# Designing a minibinder for an addiction module antitoxin

The binder covers a helical surface of an addiction module antitoxin from Alphaproteobacteria, where hydrophobic side chains lie among acidic and basic ones. The starting design is a helical minibinder of 86 residues.

Target sequence: MPPVEWSLVARADLIGIVDYVSDHSLPAAEALRDALRAKIDRLPERPRAYRKGRVAGTREMVVGRHYVVVYRETPQAIRIMRVLHTARRWP

Starting binder sequence: MDDLFERLRRRAKKDPRSQPRRFRLAFDEFRDLFSDDDARELSRILDGIISSAKSESAKGREGFRRYADAFLSKLASLLEKAEEER

Modelled complex:
Amino acid sequence: MPPVEWSLVARADLIGIVDYVSDHSLPAAEALRDALRAKIDRLPERPRAYRKGRVAGTREMVVGRHYVVVYRETPQAIRIMRVLHTARRWP
Amino acid sequence: MDDLFERLRRRAKKDPRSQPRRFRLAFDEFRDLFSDDDARELSRILDGIISSAKSESAKGREGFRRYADAFLSKLASLLEKAEEER
């Protein structure tokens, strides 16, 4: 299976989500971080299972009710482009 | 990136005593991109964030904001350099 590579922007997106949730509970924020990473790590199992994204060449994986992972399949990797709250404007 | 930094700056203004762990999360997430010297400098600034967050005085809150801004400025510079080097 190809490796998962995170763009710097996607890593920053995740930190922003963890930061937001940690206002209410740091353990909940860490659990959310771990859950998002776990689902993203499984993307190579079925890289084309999720809908085509609003940006050409991307796909969008919805996680729970609130998050969308924007990713791209390349010959070398699954590249994570963004991790977004669903209410957030995109692109 | 800019959205993350703006959120962290805004949160630093609102509730400095709960924020030091958030700056540590950002440091740890990107640690692999830093030289040892840059990591030591960011770690010293982070120590300033932690120390100033313990103070409830107006002077302590002002120090926290200055350390937080210094941390974010340095981190942004390092991330920009990392993107250029690919």

All structures and binding effects here are computed, and only experiments could confirm them. Each variant adds mutations to the current lead, the best binder so far, and is compared with it.

## M1I and D32T

What happens with isoleucine at the binder's N-terminus and threonine in helix 2?

Prediction: Binding is weaker, and the starting design remains the lead. M1 packs on target L8 and A12, and D32 forms a salt bridge with target R11. Threonine cannot supply that charge, but the variant has no reliable pose, so neither mutation can be singled out.

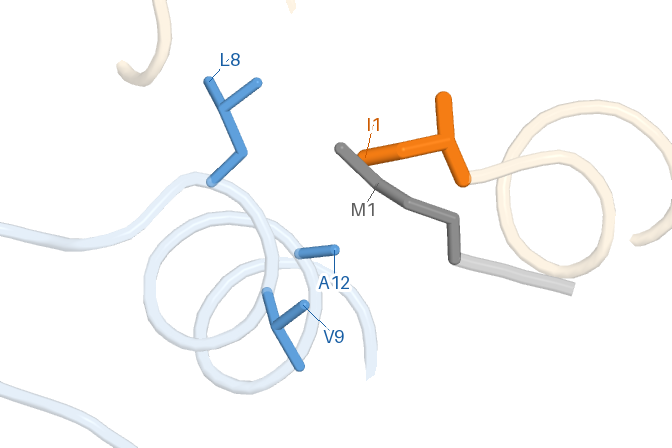
M1I near target L8, V9 and A12, with the old side chain gray, the new one orange and target residues blue. Here and below, any dashes link polar atoms that lie close in one sampled model; the discussion ignores those that don't recur across predictions.

## L8F, R21F and R61N

How does the binder fare with phenylalanines in helices 1 and 2 and asparagine in helix 4?

Prediction: Affinity rises sharply, making this the current lead. Binder L8 only grazes target D19, whereas F8 packs on I15 and D19. F21 trades the arginine's salt bridge with target E30 for packing on V18, S22 and E30, while keeping L26. Position 61 makes no lasting contact. The rings plausibly bury more nonpolar surface, though their separate contributions are unknown.

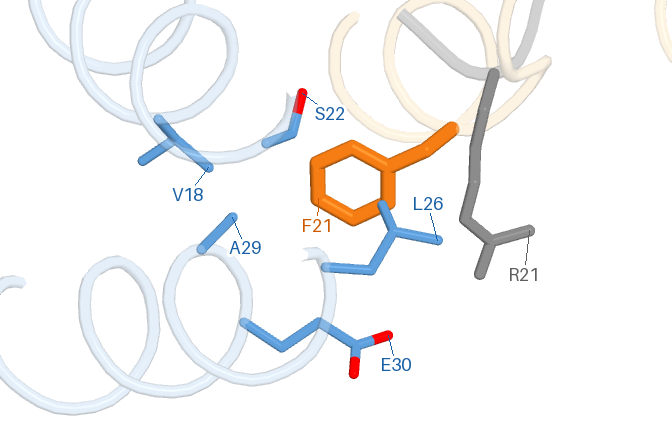
R21F beside target V18, S22, L26, A29 and E30.

## R22Y, L25F and F30R

What if helix 2 takes two new aromatic residues and exchanges another for arginine?

Prediction: Binding is much weaker, with no dependable pose. In the lead, R22 pairs with target D19 and D23, L25 packs on I15, V18 and R33, and F30 covers L8, R11 and I15. Lost charge pairing, crowding at position 25 or a positive charge beside target R11 could each contribute.

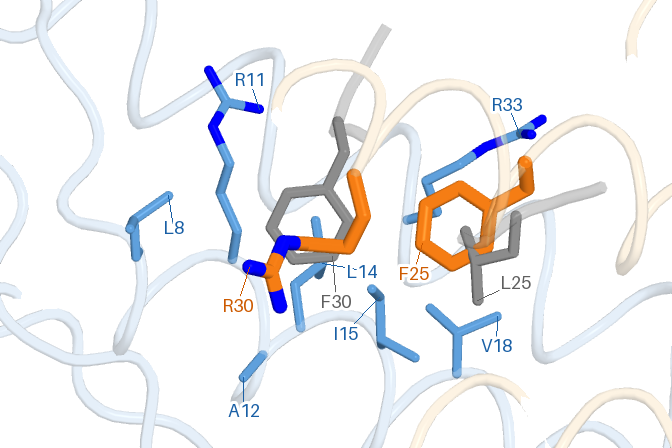
L25F and F30R with target L8, R11, I15, V18 and R33.

## F8Y and L25M

Do conservative substitutions in helices 1 and 2 matter?

Prediction: The variant binds far worse. Y8 keeps target I15 but loses D19, and M25 keeps I15 and V18 but loses R33. A new salt bridge from binder R11 to target D19 does not make up the difference. The added hydroxyl or the more flexible methionine may spoil a close fit.

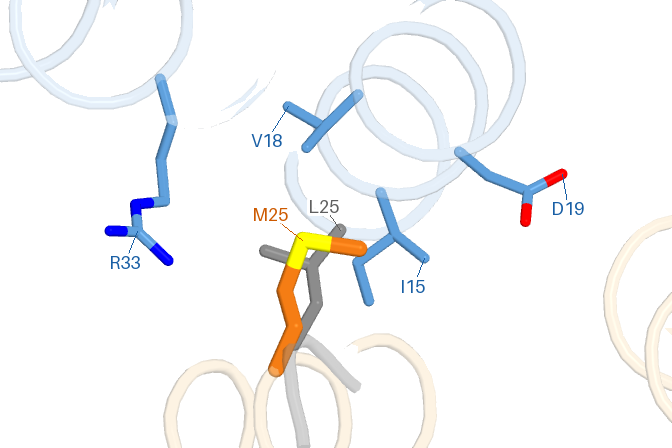
L25M among target I15, V18, D19 and R33.

## E29Q and R86Q

What follows when glutamine replaces charged residues in helix 2 and at the C-terminus?

Prediction: Binding is stronger, and both mutations enter the lead. Q29 replaces the salt bridge to target R37 with a hydrogen bond, keeps the backbone hydrogen bond to R11, and packs on R11 as well as L14 and I15. R86 sits near the like-charged target R79, which Q86 merely brushes. Closer packing, relief of repulsion or both may explain the gain.

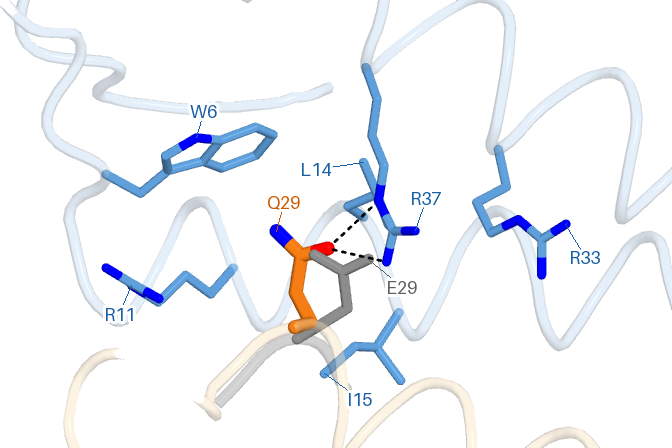
E29Q near target R11, L14, I15 and R37.

## Q29T and F30H

How do threonine and histidine work side by side in helix 2?

Prediction: Affinity is about the same, so the lead stands. The pose shifts, with T29 packing on target L14, I15 and R33 and making a backbone hydrogen bond with R37 instead of R11. H30 loses the ring's contact with target L8 but hydrogen-bonds to R11. New polar contacts may offset lost packing.

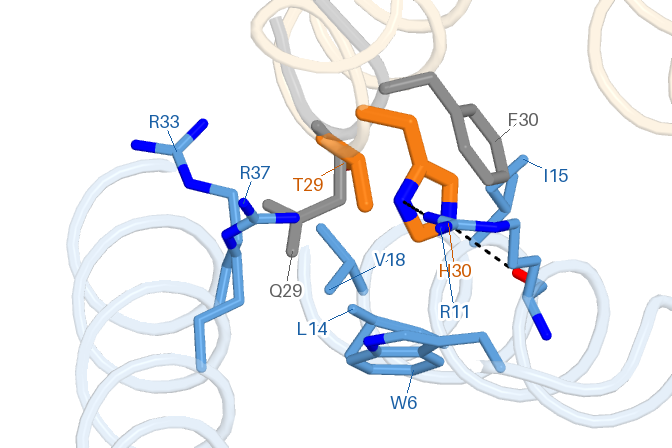
Q29T and F30H near target R11, L14, I15, R33 and R37, with the old binder laid onto the new pose.

## R7K, R22Y and L25S

What is the effect of lysine in helix 1 with tyrosine and serine in helix 2?

Prediction: Affinity falls steeply, and no convincing complex emerges. The lead's R7 and R22 both form salt bridges with target D19 and D23. Lysine retains a charge, but tyrosine does not, and serine is probably too small and polar to replace L25 against target I15 and V18.

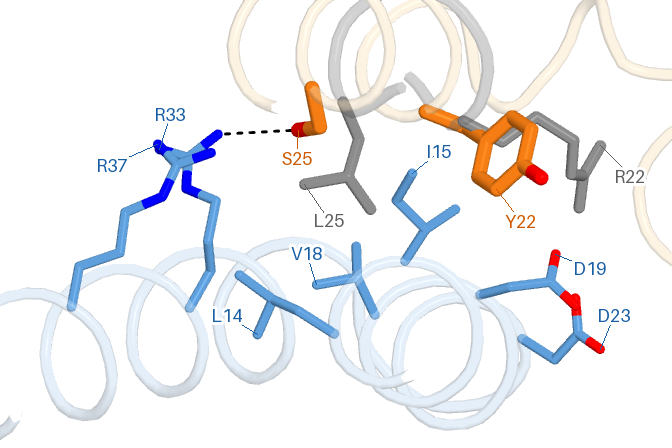
L25S and R22Y with target I15, V18, D19, D23 and R33.

## R7L and F8N

What if neighbors in helix 1 become leucine and asparagine?

Prediction: Binding is far weaker. L7 hardly reaches target D19 and cannot reproduce the arginine's salt bridges to D19 and D23. N8 makes no stable contact where F8 packs on target I15 and D19. The pose shifts, plausibly because helix 1 loses both charge pairing and packing.

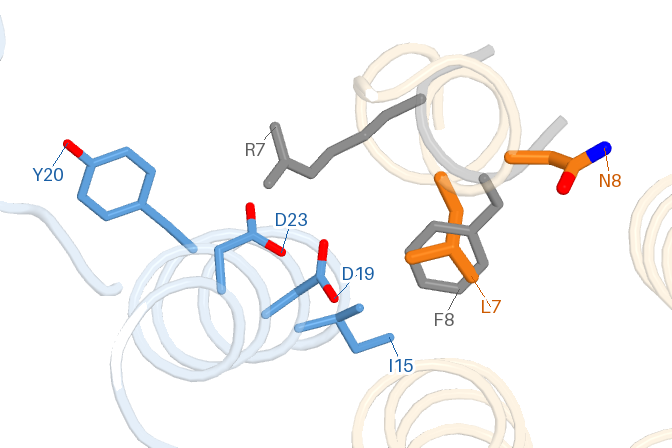
R7L and F8N near target I15, D19, Y20 and D23.

## F21W, A26G and Q86Y

How do tryptophan and glycine in helix 2 combine with a terminal tyrosine?

Prediction: The variant binds much worse. W21 retains target V18, S22, L26 and E30 but loses A29. Position 26 only skims target I15 either way, and Y86 loses a faint contact with L8 and R79. These small changes hardly explain the drop, although glycine may destabilize the helix.

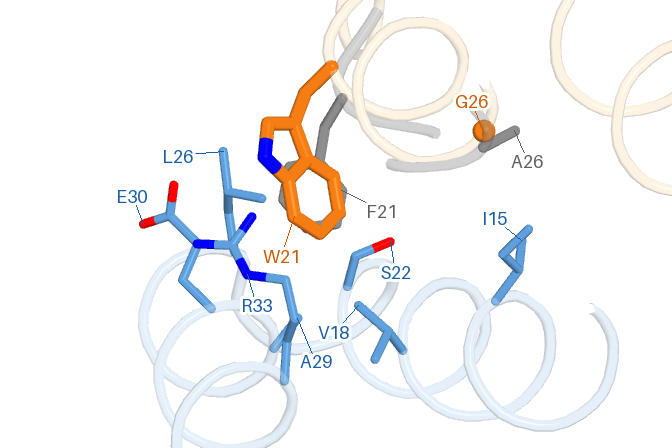
F21W and A26G with target I15, V18, S22, L26, A29 and E30.

## L25I and Q29T

What do two beta-branched residues do in helix 2?

Prediction: Affinity drops substantially. I25 keeps only target V18, losing I15 and R33. T29 holds target R11 and I15 but loses L14 and the hydrogen bond to R37. Since Q29T is tolerated alongside F30H, suspicion falls on isoleucine, whose branch near the backbone may not fit the space leucine fills.

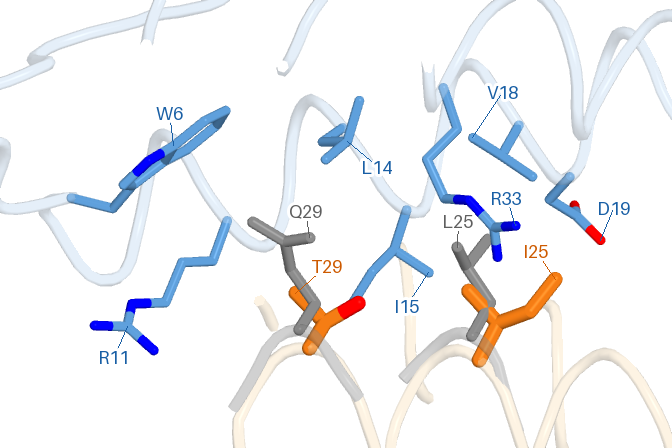
Q29T and L25I among target R11, L14, I15, V18 and R33.

## Q29T and A53N

What happens when threonine in helix 2 is paired with asparagine in helix 3?

Prediction: The variant binds better and becomes the current lead. T29 gives up glutamine's packing on target L14 but preserves packing on R11 and I15, the backbone hydrogen bond to R11 and the hydrogen bond to R37. Position 53 has no persistent target contact before or after. The contacts do not explain the gain, and neither mutation is tested alone.

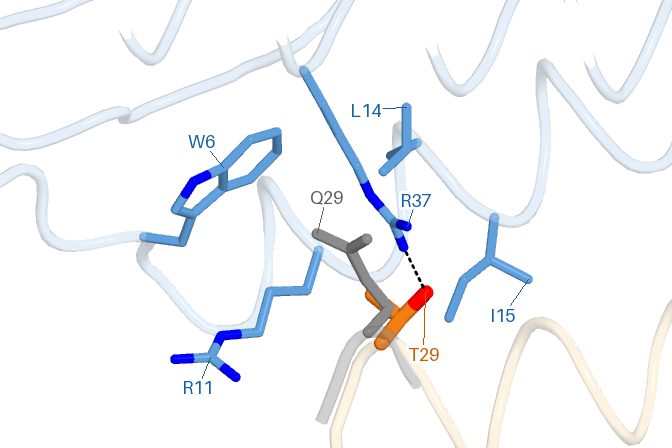
Q29T beside target R11, L14, I15 and R37.

## A58P and L75F

Does placing proline and phenylalanine in helix 4 change anything?

Prediction: Binding is weaker. Neither position engages the target steadily in either design, and contacts are even gained elsewhere, including binder F21 on target A29. The cost may lie within the binder, where proline restricts the backbone and phenylalanine needs extra room.

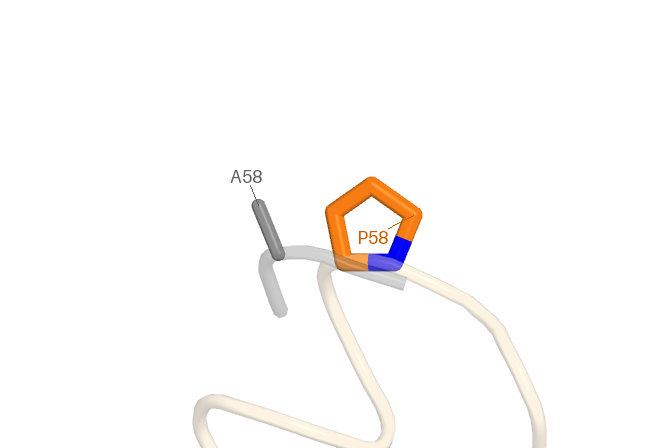
A58P, with no target residue close enough to draw.

## L4Q, A58P and K59E

What about glutamine in helix 1 with proline and glutamate in helix 4?

Prediction: Affinity falls. L4 packs on target A12 and I15, whereas Q4 lies against A12 and D13. Positions 58 and 59 make no regular target contact. Uncovering hydrophobic I15 is a plausible cost, but A58P also appears in the previous variant and may contribute.

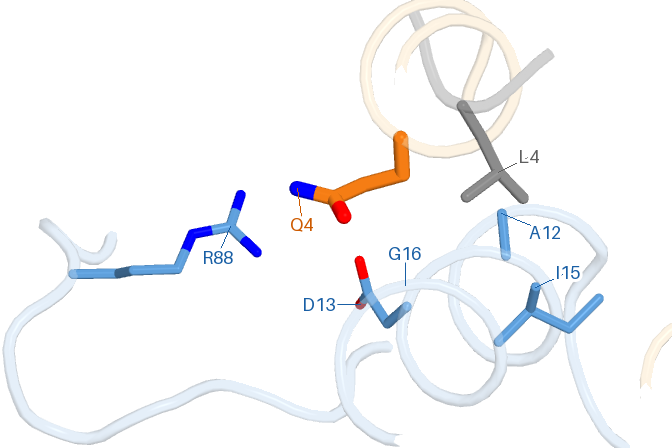
L4Q near target A12, D13, I15 and G16.

## L4Q and F30Y

How does that glutamine fare with tyrosine in helix 2?

Prediction: This pair binds worse. Q4 again leaves target I15, now touching A12, D13 and R88. Y30 keeps target R11 and I15 but loses L8, and binder M1 loses L8 and A12. Both substitutions add polarity, which probably suits this nonpolar patch poorly.

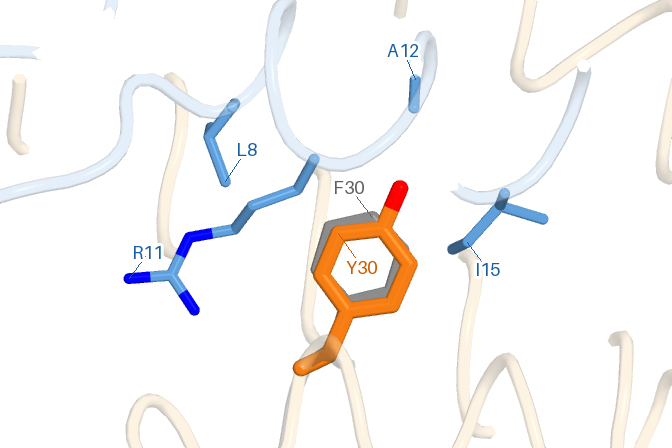
F30Y with target L8, R11, A12 and I15.

## S52E and A70Q

What comes of longer polar side chains in helices 3 and 4?

Prediction: Binding weakens. Neither position makes a sustained target contact before or after. Elsewhere, binder L33 loses target R11 while F21 gains A29, which offers no clear explanation.

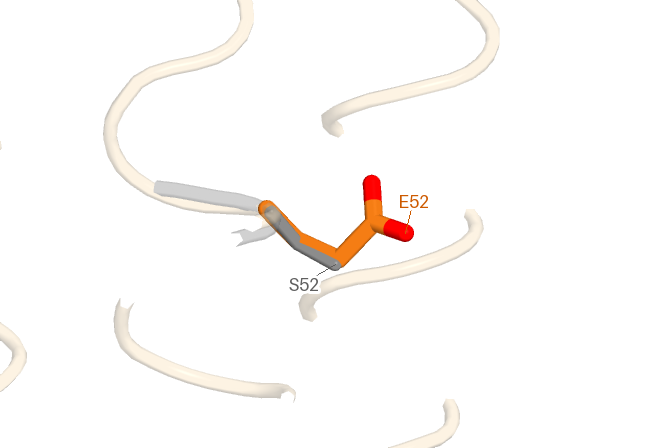
S52E, with no target residue near enough to show.

## L4P and F30Q

What if helix 1 takes proline and helix 2 takes glutamine?

Prediction: Affinity falls a long way. P4 keeps target A12 but loses I15, Q30 keeps R11 and I15 but loses L8, and binder M1 lets go of L8 and A12. Binder R11 gains contacts with target D19 and Y20, but these apparently cannot offset the lost packing and possible helix distortion.

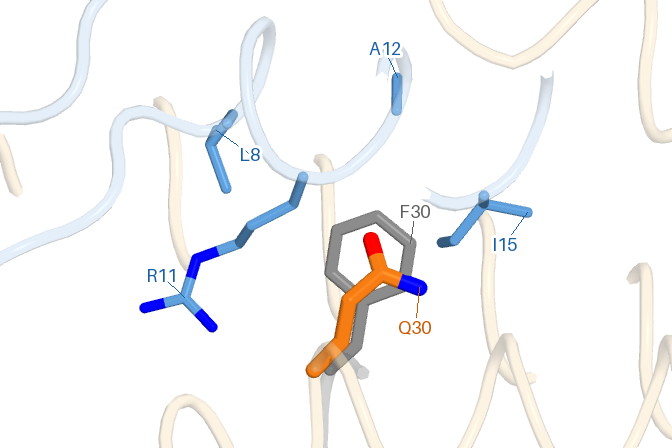
F30Q beside target L8, R11, A12 and I15.

## L4Q, R11G and G63A

How do glutamine and glycine in helix 1 combine with alanine in helix 4?

Prediction: Binding is much weaker. Q4 leaves target I15 and only brushes A12 and nearby residues. G11 loses the salt bridge to target D23 and may loosen the helix, while position 63 has no firm contact. The drop exceeds those of the other L4Q variants, suggesting an added cost from R11G or G63A.

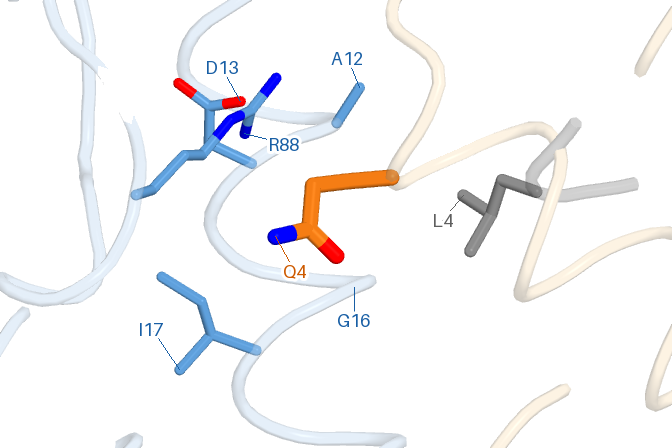
L4Q near target A12, D13, G16, I17 and R88, with the old binder laid onto the new pose.

## F8Y and F30L

What results from replacing phenylalanines in helices 1 and 2 with tyrosine and leucine?

Prediction: The variant binds far worse. Y8 keeps target D19 but loses I15, and the smaller L30 keeps R11 and I15 but no longer reaches L8. Both F8Y variants lose a contact at position 8, suggesting that the hydroxyl fits poorly, though each carries another mutation.

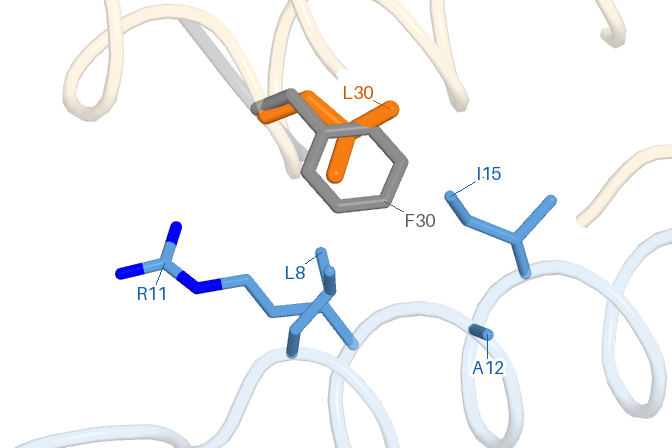
F30L against target L8, R11, A12 and I15.

## What this target wants from a binder

The best design is the lead formed by Q29T and A53N. It carries L8F, R21F, E29T, A53N, R61N and R86Q relative to the start and is predicted to bind far better, with a confidently modelled interface.

Final binder sequence: MDDLFERFRRRAKKDPRSQPFRFRLAFDTFRDLFSDDDARELSRILDGIISSNKSESAKGNEGFRRYADAFLSKLASLLEKAEEEQ

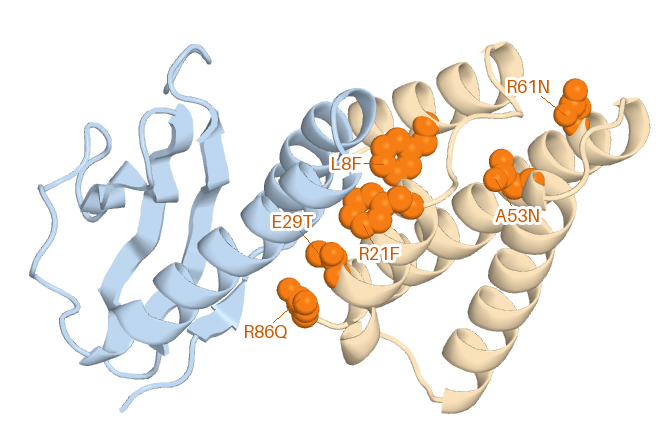
The final complex, with the target pale blue, the binder pale orange and side chains that differ from the start as orange spheres.

The predictions favor hydrophobic cover from helices 1 and 2. Binder L4, F8, L25 and F30 surround target I15, while F21 covers V18, S22 and L26. Shape appears to matter, since every variant replacing F8 or L25 has much weaker predicted binding, even with similar side chains.

Around this patch, the predictions favor binder arginines at 7, 11 and 22 facing target D19 and D23, and keeping D32 opposite target R11. Position 29 suits a neutral polar residue, glutamine or threonine, that can hydrogen-bond to target R37, and a neutral residue at 86 avoids a like charge near target R79.

Changes to avoid include polar residues or proline at 4, glycine within the contacting helices, and most replacements of F30, with histidine alongside T29 the tolerated exception. Because mutations always come in groups, these preferences are inferences about individual positions.